# Recognition of an acid-rich helical face by an antibody Fv

An arginine in a loop stands out on the surface studied here, because most of the charged residues around it are acidic. The surface belongs to a dihydroneopterin aldolase/epimerase domain-containing protein from Helicobacteraceae, and the binder is an antibody Fv with one heavy-chain and one light-chain variable domain.

Target sequence: MTLLIEHLKVEAIIGILPEEREKAQTILVDGSFSYVFAGNYLDYVAIKELITQHLISERFGLLEEALVSLHRELKESFEELTEVNLTLKKPDILRDCLVGASLSKHY

Starting heavy-chain and light-chain sequences: VH: EVQLVQSGGGLVKPGGSLRLSCAASGISFIYANLSWVRQAPGKGLEWVSVINLVNRTHYADSVKGRFTISRDNSKNTLYLQMNSLRAEDTAVYYCARLEIDYEEPKLNDYWGQGTLVTVSS VL: DIQMTQSPSSLSASVGDRVTITCRASQSIGSNVNWYQQKPGKAPKLLIYAASYLQSGVPSRFSGSGSETEFTLTISSLHPDDFATYYCQQFSFSGLHTFGQGTKVEIK

Folding the sequences together gives this model.
């Protein structure tokens, strides 16, 4: 069973540039969350809230750091997860391209 | 107006049990990360336990195996069940919630008024 | 298992003085530090989160700095309302939330 969360928008401090440390910017989140179906469904509201709250509170520098941290928190919170794919993008930082990072983990 | 109202403290003998309660109004505990923090008389703050938005729990080593954090979202209430109490558990216990403000991405802190627990013969 | 060590444990200062309190983490924690103020008989109050970001409603004379293992709370010009005990805290959204032992700021 795979849950999808697509086009989640989070306003957070992210990035290493001085401007990025001062003002929140949009982070676009796309993810897939695979798990073993065993009578309890995966709560997609809880996953969305964990991702959102974590990104806002931790104020990550690199997207890669955010991805590593999110994967750890998701697996610790949802032990039934067998695979997590996450993509984070910063749509507003560059005028001429969309910058992002992706991390997939199998458990 | 957000209020966290605590109850359930008191005097108890070593080895005894108490349950602390923290009821919220003006804010929902659903999907919240909730904590217990204690302060022994004349001492600093000590984190005791946290329950996260998916009911995963973490405990300080000093209370692990003796204390149980839980919540009842239908009553908007956080609990701390304290068993096998010791003299060193004597403290004021605070419940706390850190709320993320999505419009201004920053943390807001809410604290209960504190509940005194005294463990003495 | 992160330890947070504050210094000094107490200090005496006069109104108008610059006050600096330091906090050292036993391992690197990035910027995951909060600072709290506590007055006698009251619950703690958040001043600074993520090492350097001022909480809404906190006067601008308070500031925070540092990263990784060393963090500083500064009061640029002490006010009568600032005589209190200050705590640093390692803050992880779903993990351990270790406090420093506290720094009491007293009137000289």

Residues are numbered sequentially along each chain. The arginine is target R59. Near it lie helical residues including E49, Q53, I56, S57, E58 and E73, the strand residues E11 and A12, and the loop residue D43. The site therefore offers negative charge, polar groups and small greasy patches side by side.

All structures and all changes in binding described here are computed, not measured, and whether any of these designs binds in reality is unknown. For the starting design, the modelling gives no dependable picture of the bound complex, so its contacts cannot be described.

## The outer loops of both chains

The first mutant combines four substitutions, Y31→S/R56→D in the heavy-chain and Y53→I/F91→L in the light-chain. They remove two aromatic rings and a phenol, and turn a positive charge negative. What the old residues touch is unknown. What this variant does to binding, relative to the working design, is predicted to be a plain reduction. The new contacts are equally unclear, so the loss cannot be assigned to any one substitution. The starting design stays in place.

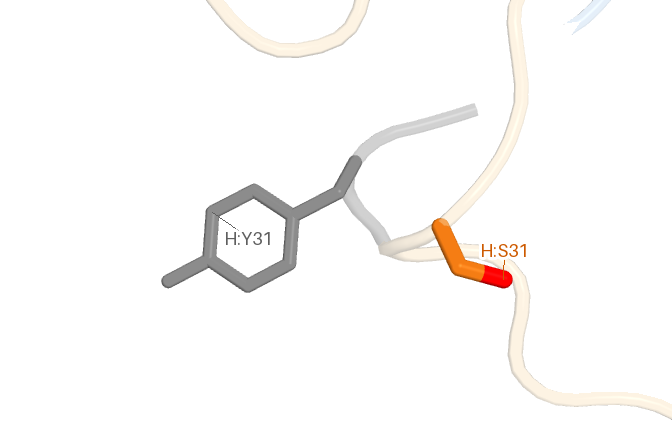
Close-up of heavy-chain Y31→S, with the old side chain gray and the new one orange, the old binder being laid onto the new pose; no target residue, which would be blue, is close enough to be drawn. In every panel, a dashed line is a polar contact in that particular model; the text counts only contacts that most of the models share.

The next mutant carries light-chain N32→Y alone, exchanging a small amide for a large aromatic phenol in the first loop. The asparagine's contacts are not known. With N32→Y in place, the target is predicted to be engaged about as well as by the working design. No dependable contacts emerge for the tyrosine either, and the result stays unexplained. The substitution is not kept.

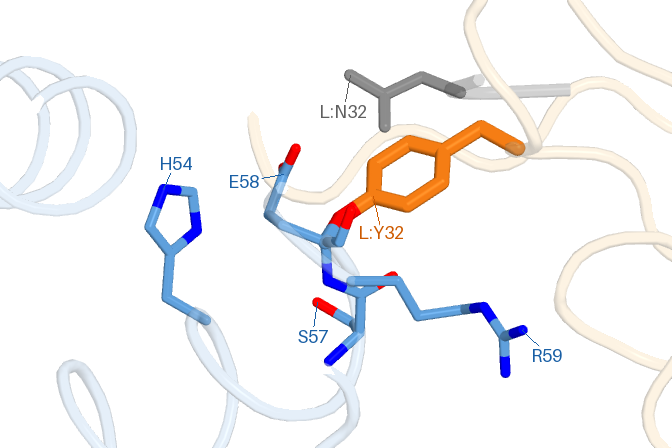
Close-up of light-chain N32→Y, with target residues H54, S57, E58 and R59.

Heavy-chain Y31 is then changed by itself, to glutamine. Y31→Q keeps a polar group but gives up the ring; the tyrosine's own contacts remain unresolved. Seemingly, the variant's predicted affinity for the target is lower than that of the working design. Loss of aromatic surface is a possible cause, but no reliable contacts are available to support it. Tyrosine is retained.

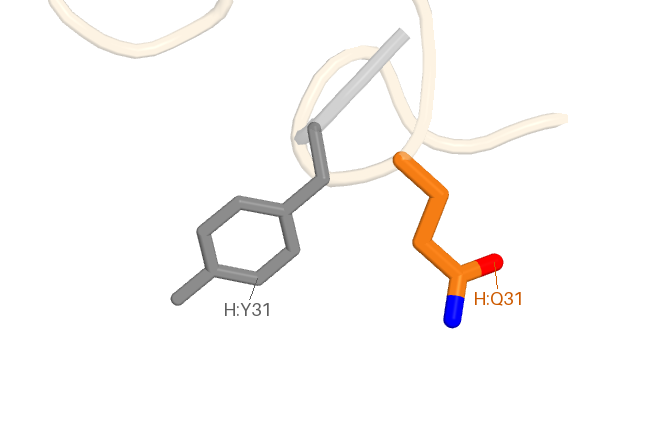
Close-up of heavy-chain Y31→Q, the old binder laid onto the new pose; no target residue is close enough to be drawn.

## The heavy-chain third loop

Attention moves to the long third loop of the heavy-chain, where P105→V replaces a rigid ring with a branched aliphatic side chain. The proline's contacts are unknown. P105→V, compared with the working design, is predicted to enhance affinity for the target. A dependable model now appears: V105 rests against target E11, A12, A24 and I56, and its backbone hydrogen-bonds to R59. A compact nonpolar side chain plausibly suits the alanines and isoleucine, though there is no earlier model to compare. V105 enters the working design.

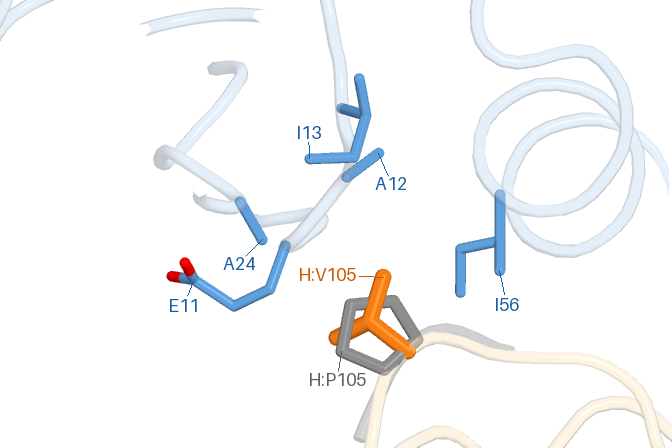
Close-up of heavy-chain P105→V, with target residues E11, A12, I13, A24 and I56.

In the same loop, Y102→K exchanges a neutral phenol for a flexible positive charge. The tyrosine hydrogen-bonds to target E49 and lies against T52, Q53 and I56. It seems that the Y102→K variant binds the target far more strongly than the working design, a large predicted gain. K102 forms a salt bridge with E49 and keeps T52 and I56, but gives up Q53. Nearby, light-chain F91 gains contact with S57 while F93 loses it. The likely reason is the pairing of opposite charges at E49. K102 is carried forward.

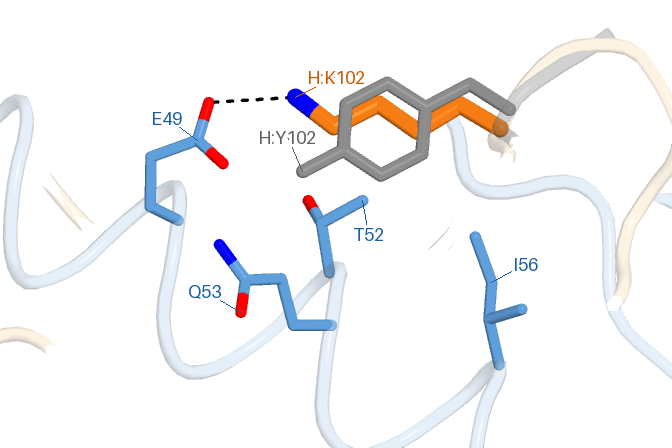
Close-up of heavy-chain Y102→K, with target residues E49, T52, Q53 and I56.

Four substitutions follow together, heavy-chain Y31→T/I100→L/V105→I and light-chain N32→I. In the working design, Y31 hydrogen-bonds to target D43, touches D43, V45, A46 and E49, and hydrogen-bonds to Q53 through its backbone. I100 lies against Q53, I56 and S57; V105 keeps the contacts described above; and light-chain N32 hydrogen-bonds to E58. What the combined variant does to binding, relative to the working design, is predicted to be a large reduction. No dependable bound model remains. Threonine lacks the ring and isoleucine lacks the amide, but the loss cannot be divided among the four. All are dropped.

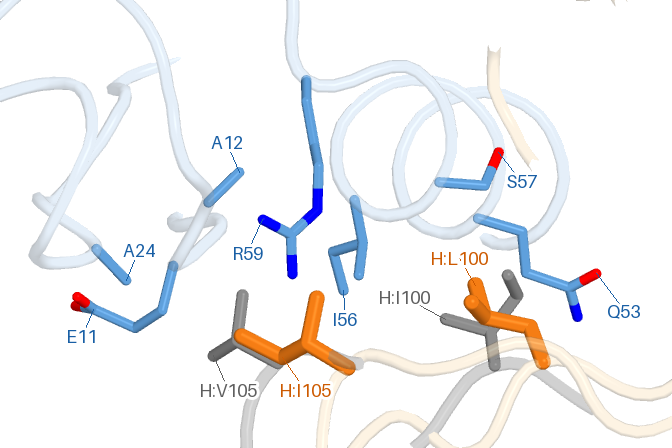
Close-up of heavy-chain V105→I and I100→L, with target residues E11, A12, A24, Q53, I56, S57 and R59.

## The light-chain edge and the heavy-chain core

Light-chain G30→K adds a long, positively charged side chain where the glycine has no lasting contact with the target. With G30→K in place, the target is predicted to be engaged about as well as by the working design. K30 finds no lasting partner either, which fits the neutral result. Elsewhere, heavy-chain N33 gains a hydrogen bond to Q53, while heavy-chain L53 loses E49 and R56 loses E79. The substitution is not adopted at this stage.

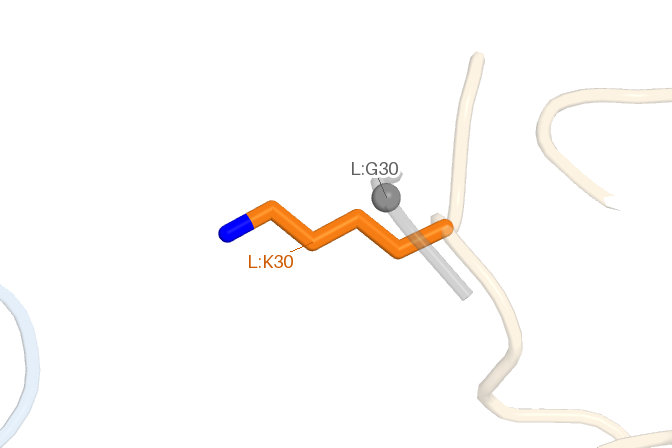
Close-up of light-chain G30→K; no target residue is close enough to be drawn.

Another combined mutant joins heavy-chain N33→Q/I100→H/K106→E with light-chain F91→T. N33 has only a marginal contact with target Q53, and K106 only marginal ones with I56 and R59. I100 is better placed, against Q53, I56 and S57, and F91 rests on S57. Seemingly, the variant's predicted affinity for the target is far lower than that of the working design. The bound model is lost. Two nonpolar side chains become polar here, which may contribute, but no single culprit can be named. The working design is unchanged.

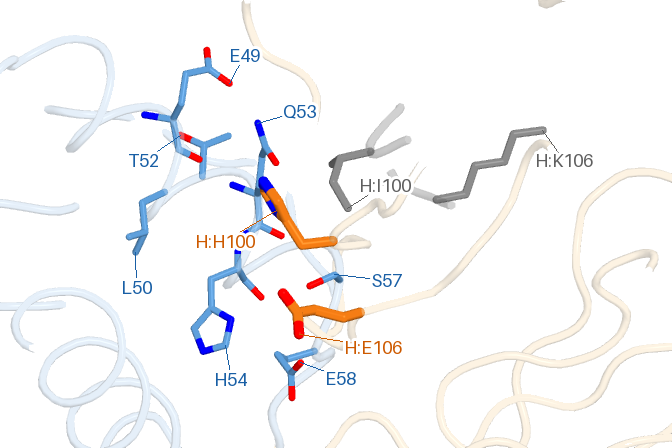
Close-up of heavy-chain I100→H and K106→E, the variant laid onto the earlier design's pose, with target residues E49, L50, T52, Q53, H54, S57 and E58.

Heavy-chain Y31 returns with Y31→L, which swaps the phenol for an aliphatic side chain. The tyrosine's links are those to target D43, V45, A46 and E49, plus the backbone hydrogen bond to Q53. Y31→L, compared with the working design, is predicted to reduce affinity for the target greatly. Leucine keeps only A46, although heavy-chain N52 gains a hydrogen bond to S77. Leucine has no hydroxyl group, so it cannot replace the side-chain hydrogen bond to D43; this probably contributes. Y31 stays.

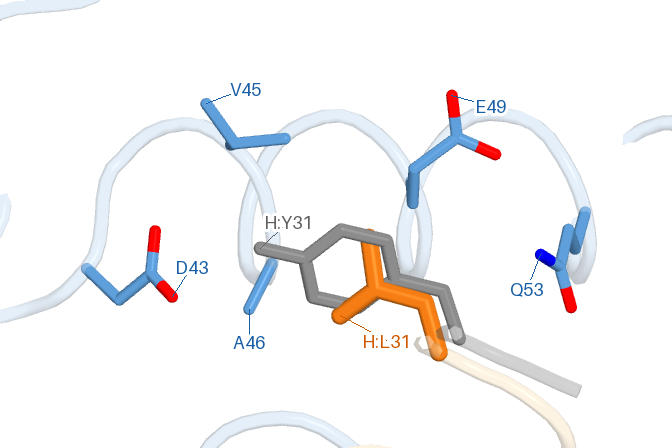
Close-up of heavy-chain Y31→L, with target residues D43, V45, A46, E49 and Q53.

The next combination is heavy-chain H58→V/I100→V/L107→I with light-chain G30→K. H58, L107 and G30 have no lasting target contacts, whereas I100 lies against target Q53, I56 and S57. It seems that the variant binds the target more strongly than the working design, by a plain predicted margin. V100 retains Q53 and I56, I107 now reaches S57, and K30 grazes E65. Heavy-chain N52 gains a hydrogen bond to S77, while R56 loses a salt bridge with E79. The new contact from I107 may help, but the gain belongs to the group. All four substitutions enter the working design.

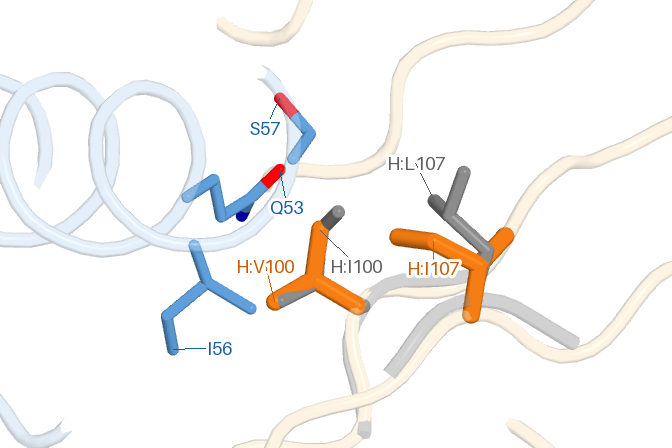
Close-up of heavy-chain I100→V and L107→I, with target residues Q53, I56 and S57.

Light-chain F91→Y adds a hydroxyl group to a ring that rests against target S57. What this variant does to binding, relative to the working design, is predicted to be essentially nothing. Y91 also rests on S57; elsewhere, heavy-chain R56 gains a salt bridge with E79 and light-chain A50 touches R59. The retained aromatic ring plausibly explains the similar result. F91 is kept.

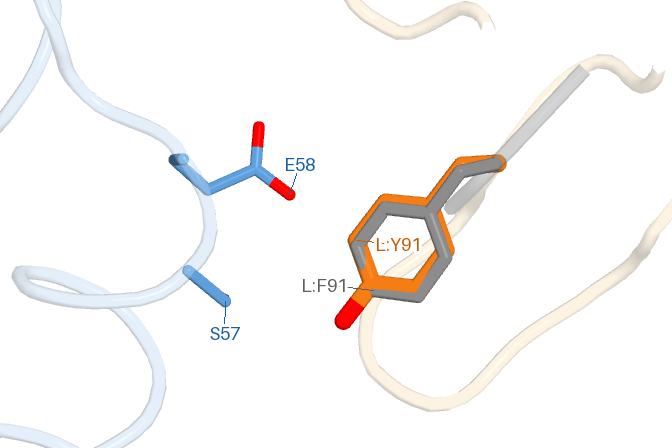
Close-up of light-chain F91→Y, with target residues S57 and E58.

Heavy-chain Y31→L is now tested again, in the altered surroundings. Y31 still hydrogen-bonds to target D43, touches V45, A46 and E49, and uses its backbone to reach Q53. With Y31→L in place, the target is predicted to be engaged worse than by the working design, a plain loss. L31 holds A46, E49 and the backbone link to Q53, and light-chain A50 gains R59. Contact with D43 and V45 disappears, again consistent with a role for the phenol. The tyrosine remains.

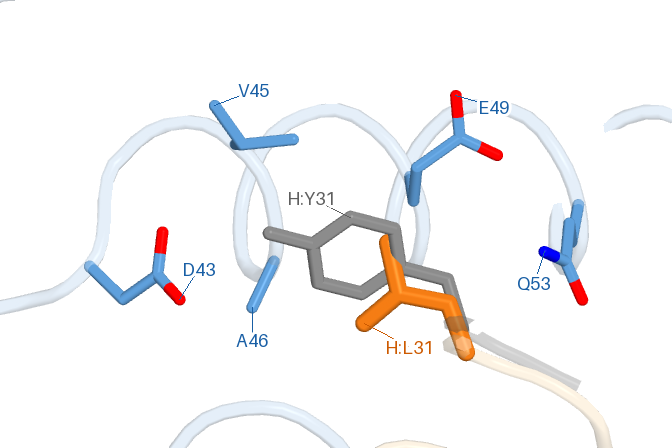
Close-up of heavy-chain Y31→L in the updated design, with target residues D43, V45, A46, E49 and Q53.

## The light-chain face and the heavy-chain second loop

Four substitutions now meet around the rim: heavy-chain V54→L and light-chain Y49→W/A50→G/F93→L. V54 touches target S77 and F78; Y49 hydrogen-bonds to R59 and lies against it; A50 grazes R59; F93 contacts Q53, H54 and E73. Seemingly, the variant's predicted affinity for the target is lower than that of the working design. L54 keeps its contacts, W49 touches S57 and R59 without the hydrogen bond, G50 has no lasting contact, and L93 touches Q53 and S57. Heavy-chain N33 gains a hydrogen bond to Q53, but N52 loses S77 and I107 loses S57. Losing polar contact at R59 may matter, though the substitutions cannot be separated. None is kept.

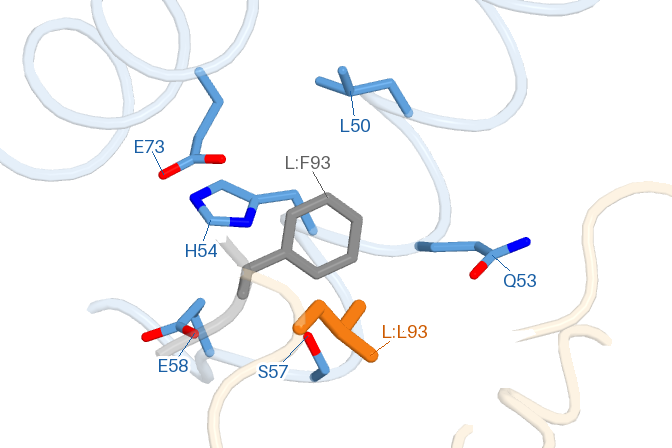
Close-up of light-chain F93→L, with target residues L50, Q53, H54, S57, E58 and E73.

The following mutant combines heavy-chain L53→N/R56→K with light-chain N32→H/Y49→Q. L53 lies against target E49 and L50, R56 grazes E76 and S77, N32 hydrogen-bonds to E58, and Y49 engages R59 as before. The combination, compared with the working design, is predicted to reduce affinity for the target greatly. No dependable bound model survives. Replacing nonpolar L53 with a polar amide is one possible contributor among four. The working design stands.

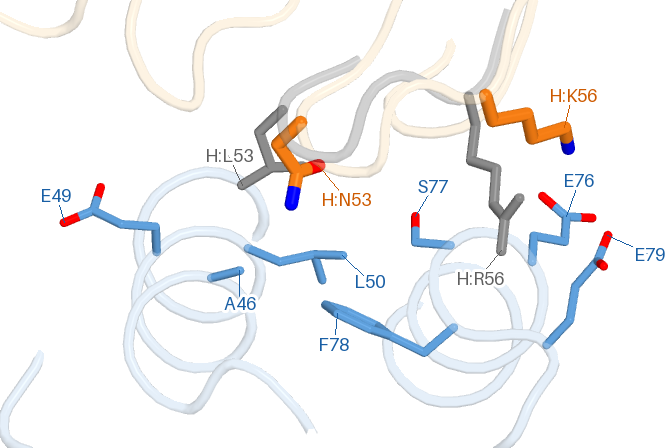
Close-up of heavy-chain L53→N and R56→K, the variant laid onto the earlier design's pose, with target residues A46, E49, L50, E76, S77, F78 and E79.

Light-chain F93→I is examined alone, trading an aromatic ring for a branched aliphatic side chain. F93 touches target Q53, H54 and E73. It seems that the variant binds the target about as strongly as the working design, according to the prediction. I93 holds Q53 and H54 and exchanges E73 for S57, while heavy-chain N33 gains a hydrogen bond to Q53. Nonpolar bulk, rather than aromaticity itself, may be sufficient here. Phenylalanine is retained.

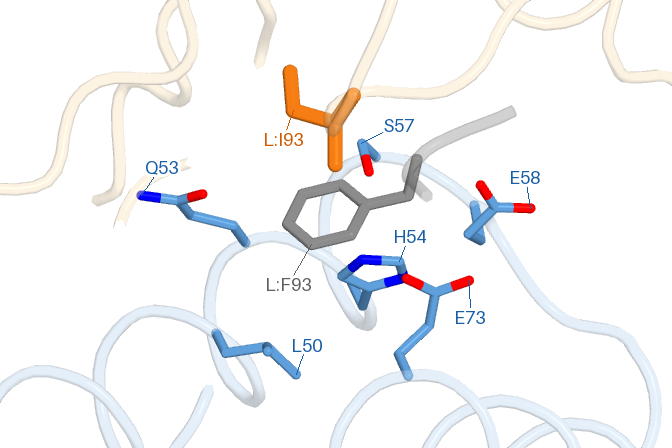
Close-up of light-chain F93→I, with target residues L50, Q53, H54, S57, E58 and E73.

Heavy-chain L53→F puts a larger, aromatic side chain where leucine touches target E49 and L50. What this variant does to binding, relative to the working design, is predicted to be a plain reduction. F53 gains A46 and Q53 while keeping E49 and L50, and N33 gains a hydrogen bond to Q53. Yet heavy-chain Y31 loses its hydrogen bond to D43 and its contact with A46. The added bulk may therefore cost more at Y31 than it earns. Leucine stays.

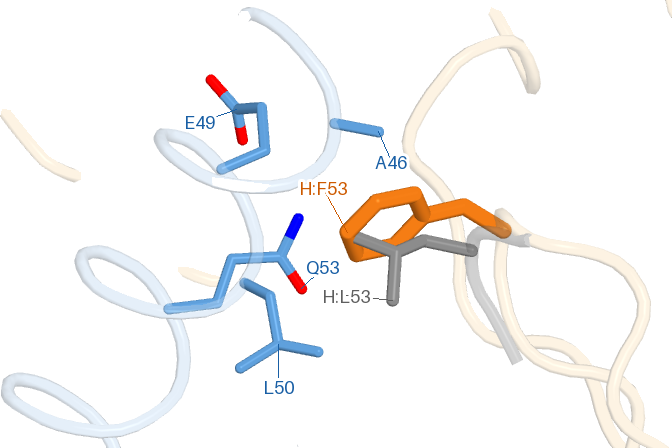
Close-up of heavy-chain L53→F, with target residues A46, E49, L50 and Q53.

At the same position, L53→I keeps a nonpolar side chain of equal size but moves its branch. The starting contacts are again target E49 and L50. With L53→I in place, the target is predicted to be engaged worse than by the working design. I53 keeps both contacts; the only listed loss is between light-chain F93 and E73. These contacts do not clearly explain the decline. L53 is retained.

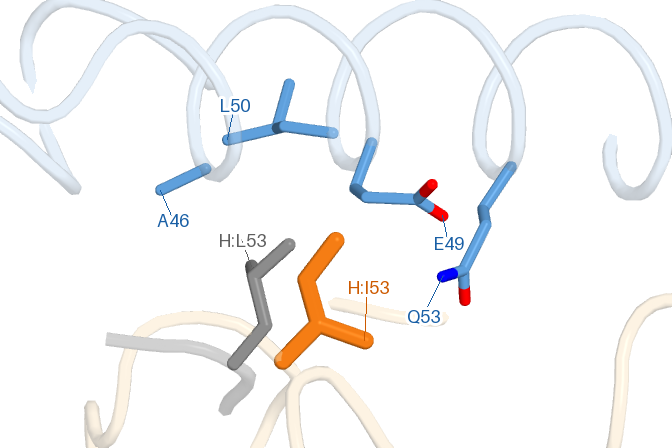
Close-up of heavy-chain L53→I, with target residues A46, E49, L50 and Q53.

Heavy-chain N52→K replaces a neutral amide, hydrogen-bonded to target S77, with a longer positive side chain. Seemingly, the variant's predicted affinity for the target is the same as that of the working design. K52 forms a salt bridge with E73 in place of the S77 bond. Heavy-chain L53 gains A46 and light-chain F93 gains F60, but F93 loses Q53 and E73, and light-chain S94 loses its hydrogen bond to E73. The new charge pairing may be offset by these losses. N52 is kept.

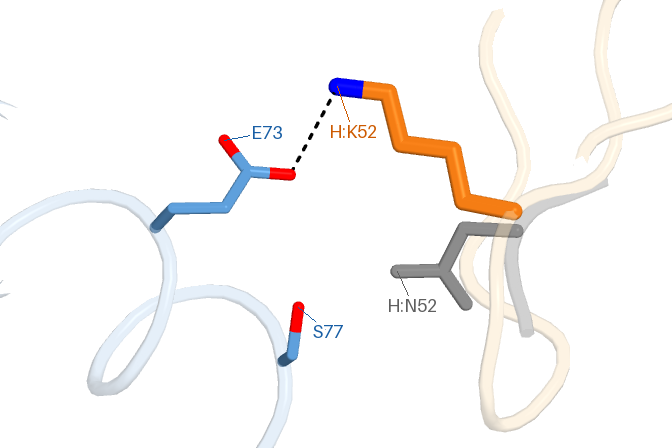
Close-up of heavy-chain N52→K, with target residues E73 and S77.

## The assembled interface

The overall best design carries heavy-chain H58→V/I100→V/Y102→K/P105→V/L107→I and light-chain G30→K. Its predicted binding is far better than that of the starting design, and its modelled interface is held with moderate confidence.

Best heavy-chain and light-chain sequences: VH: EVQLVQSGGGLVKPGGSLRLSCAASGISFIYANLSWVRQAPGKGLEWVSVINLVNRTVYADSVKGRFTISRDNSKNTLYLQMNSLRAEDTAVYYCARLEVDKEEVKINDYWGQGTLVTVSS VL: DIQMTQSPSSLSASVGDRVTITCRASQSIKSNVNWYQQKPGKAPKLLIYAASYLQSGVPSRFSGSGSETEFTLTISSLHPDDFATYYCQQFSFSGLHTFGQGTKVEIK

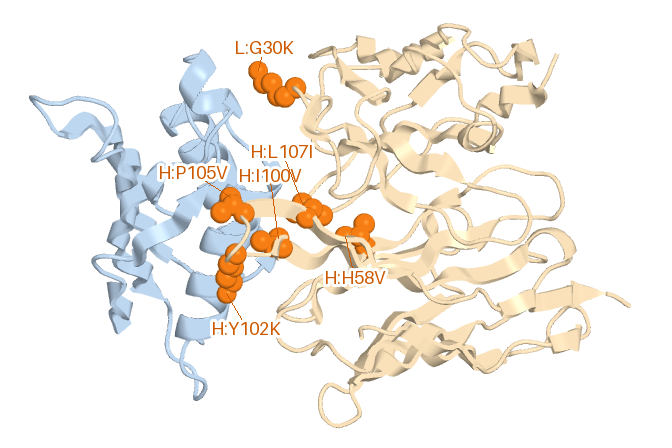
The whole final complex, with the target pale blue, the binder pale orange, and the side chains that differ from the start shown as orange spheres.

## What this target wants from a binder

The predictions favor a positive side chain facing target E49: heavy-chain K102 gives the largest gain from a single substitution. They also favor a tyrosine at heavy-chain position 31, beside D43, V45, A46 and E49. Glutamine and leucine each lower predicted binding there when tested alone, so neither polarity nor greasiness by itself seems enough.

Beside E49 and L50, heavy-chain position 53 favors leucine; phenylalanine and isoleucine both do worse alone, and asparagine appears only in a losing combination. In the third loop, V105 suits the small patch around A12, A24 and I56. V100 and I107 belong to a favorable group, but their separate contributions are unknown.

On the light-chain, position 91 accepts phenylalanine or tyrosine against S57, and position 93 accepts phenylalanine or isoleucine near Q53 and H54. Y49 is worth preserving for its contacts with R59, although its replacements were tested only in combinations. N32 can reach E58, but tyrosine scarcely altered the prediction before a dependable model existed, so its importance remains uncertain. Lysine is tolerated at light-chain position 30 and heavy-chain position 52, showing that added positive charge near this acidic face does not guarantee a gain.

What to avoid, then, is losing the phenol of heavy-chain Y31, reshaping heavy-chain L53, or changing several contact residues at once without testing them separately.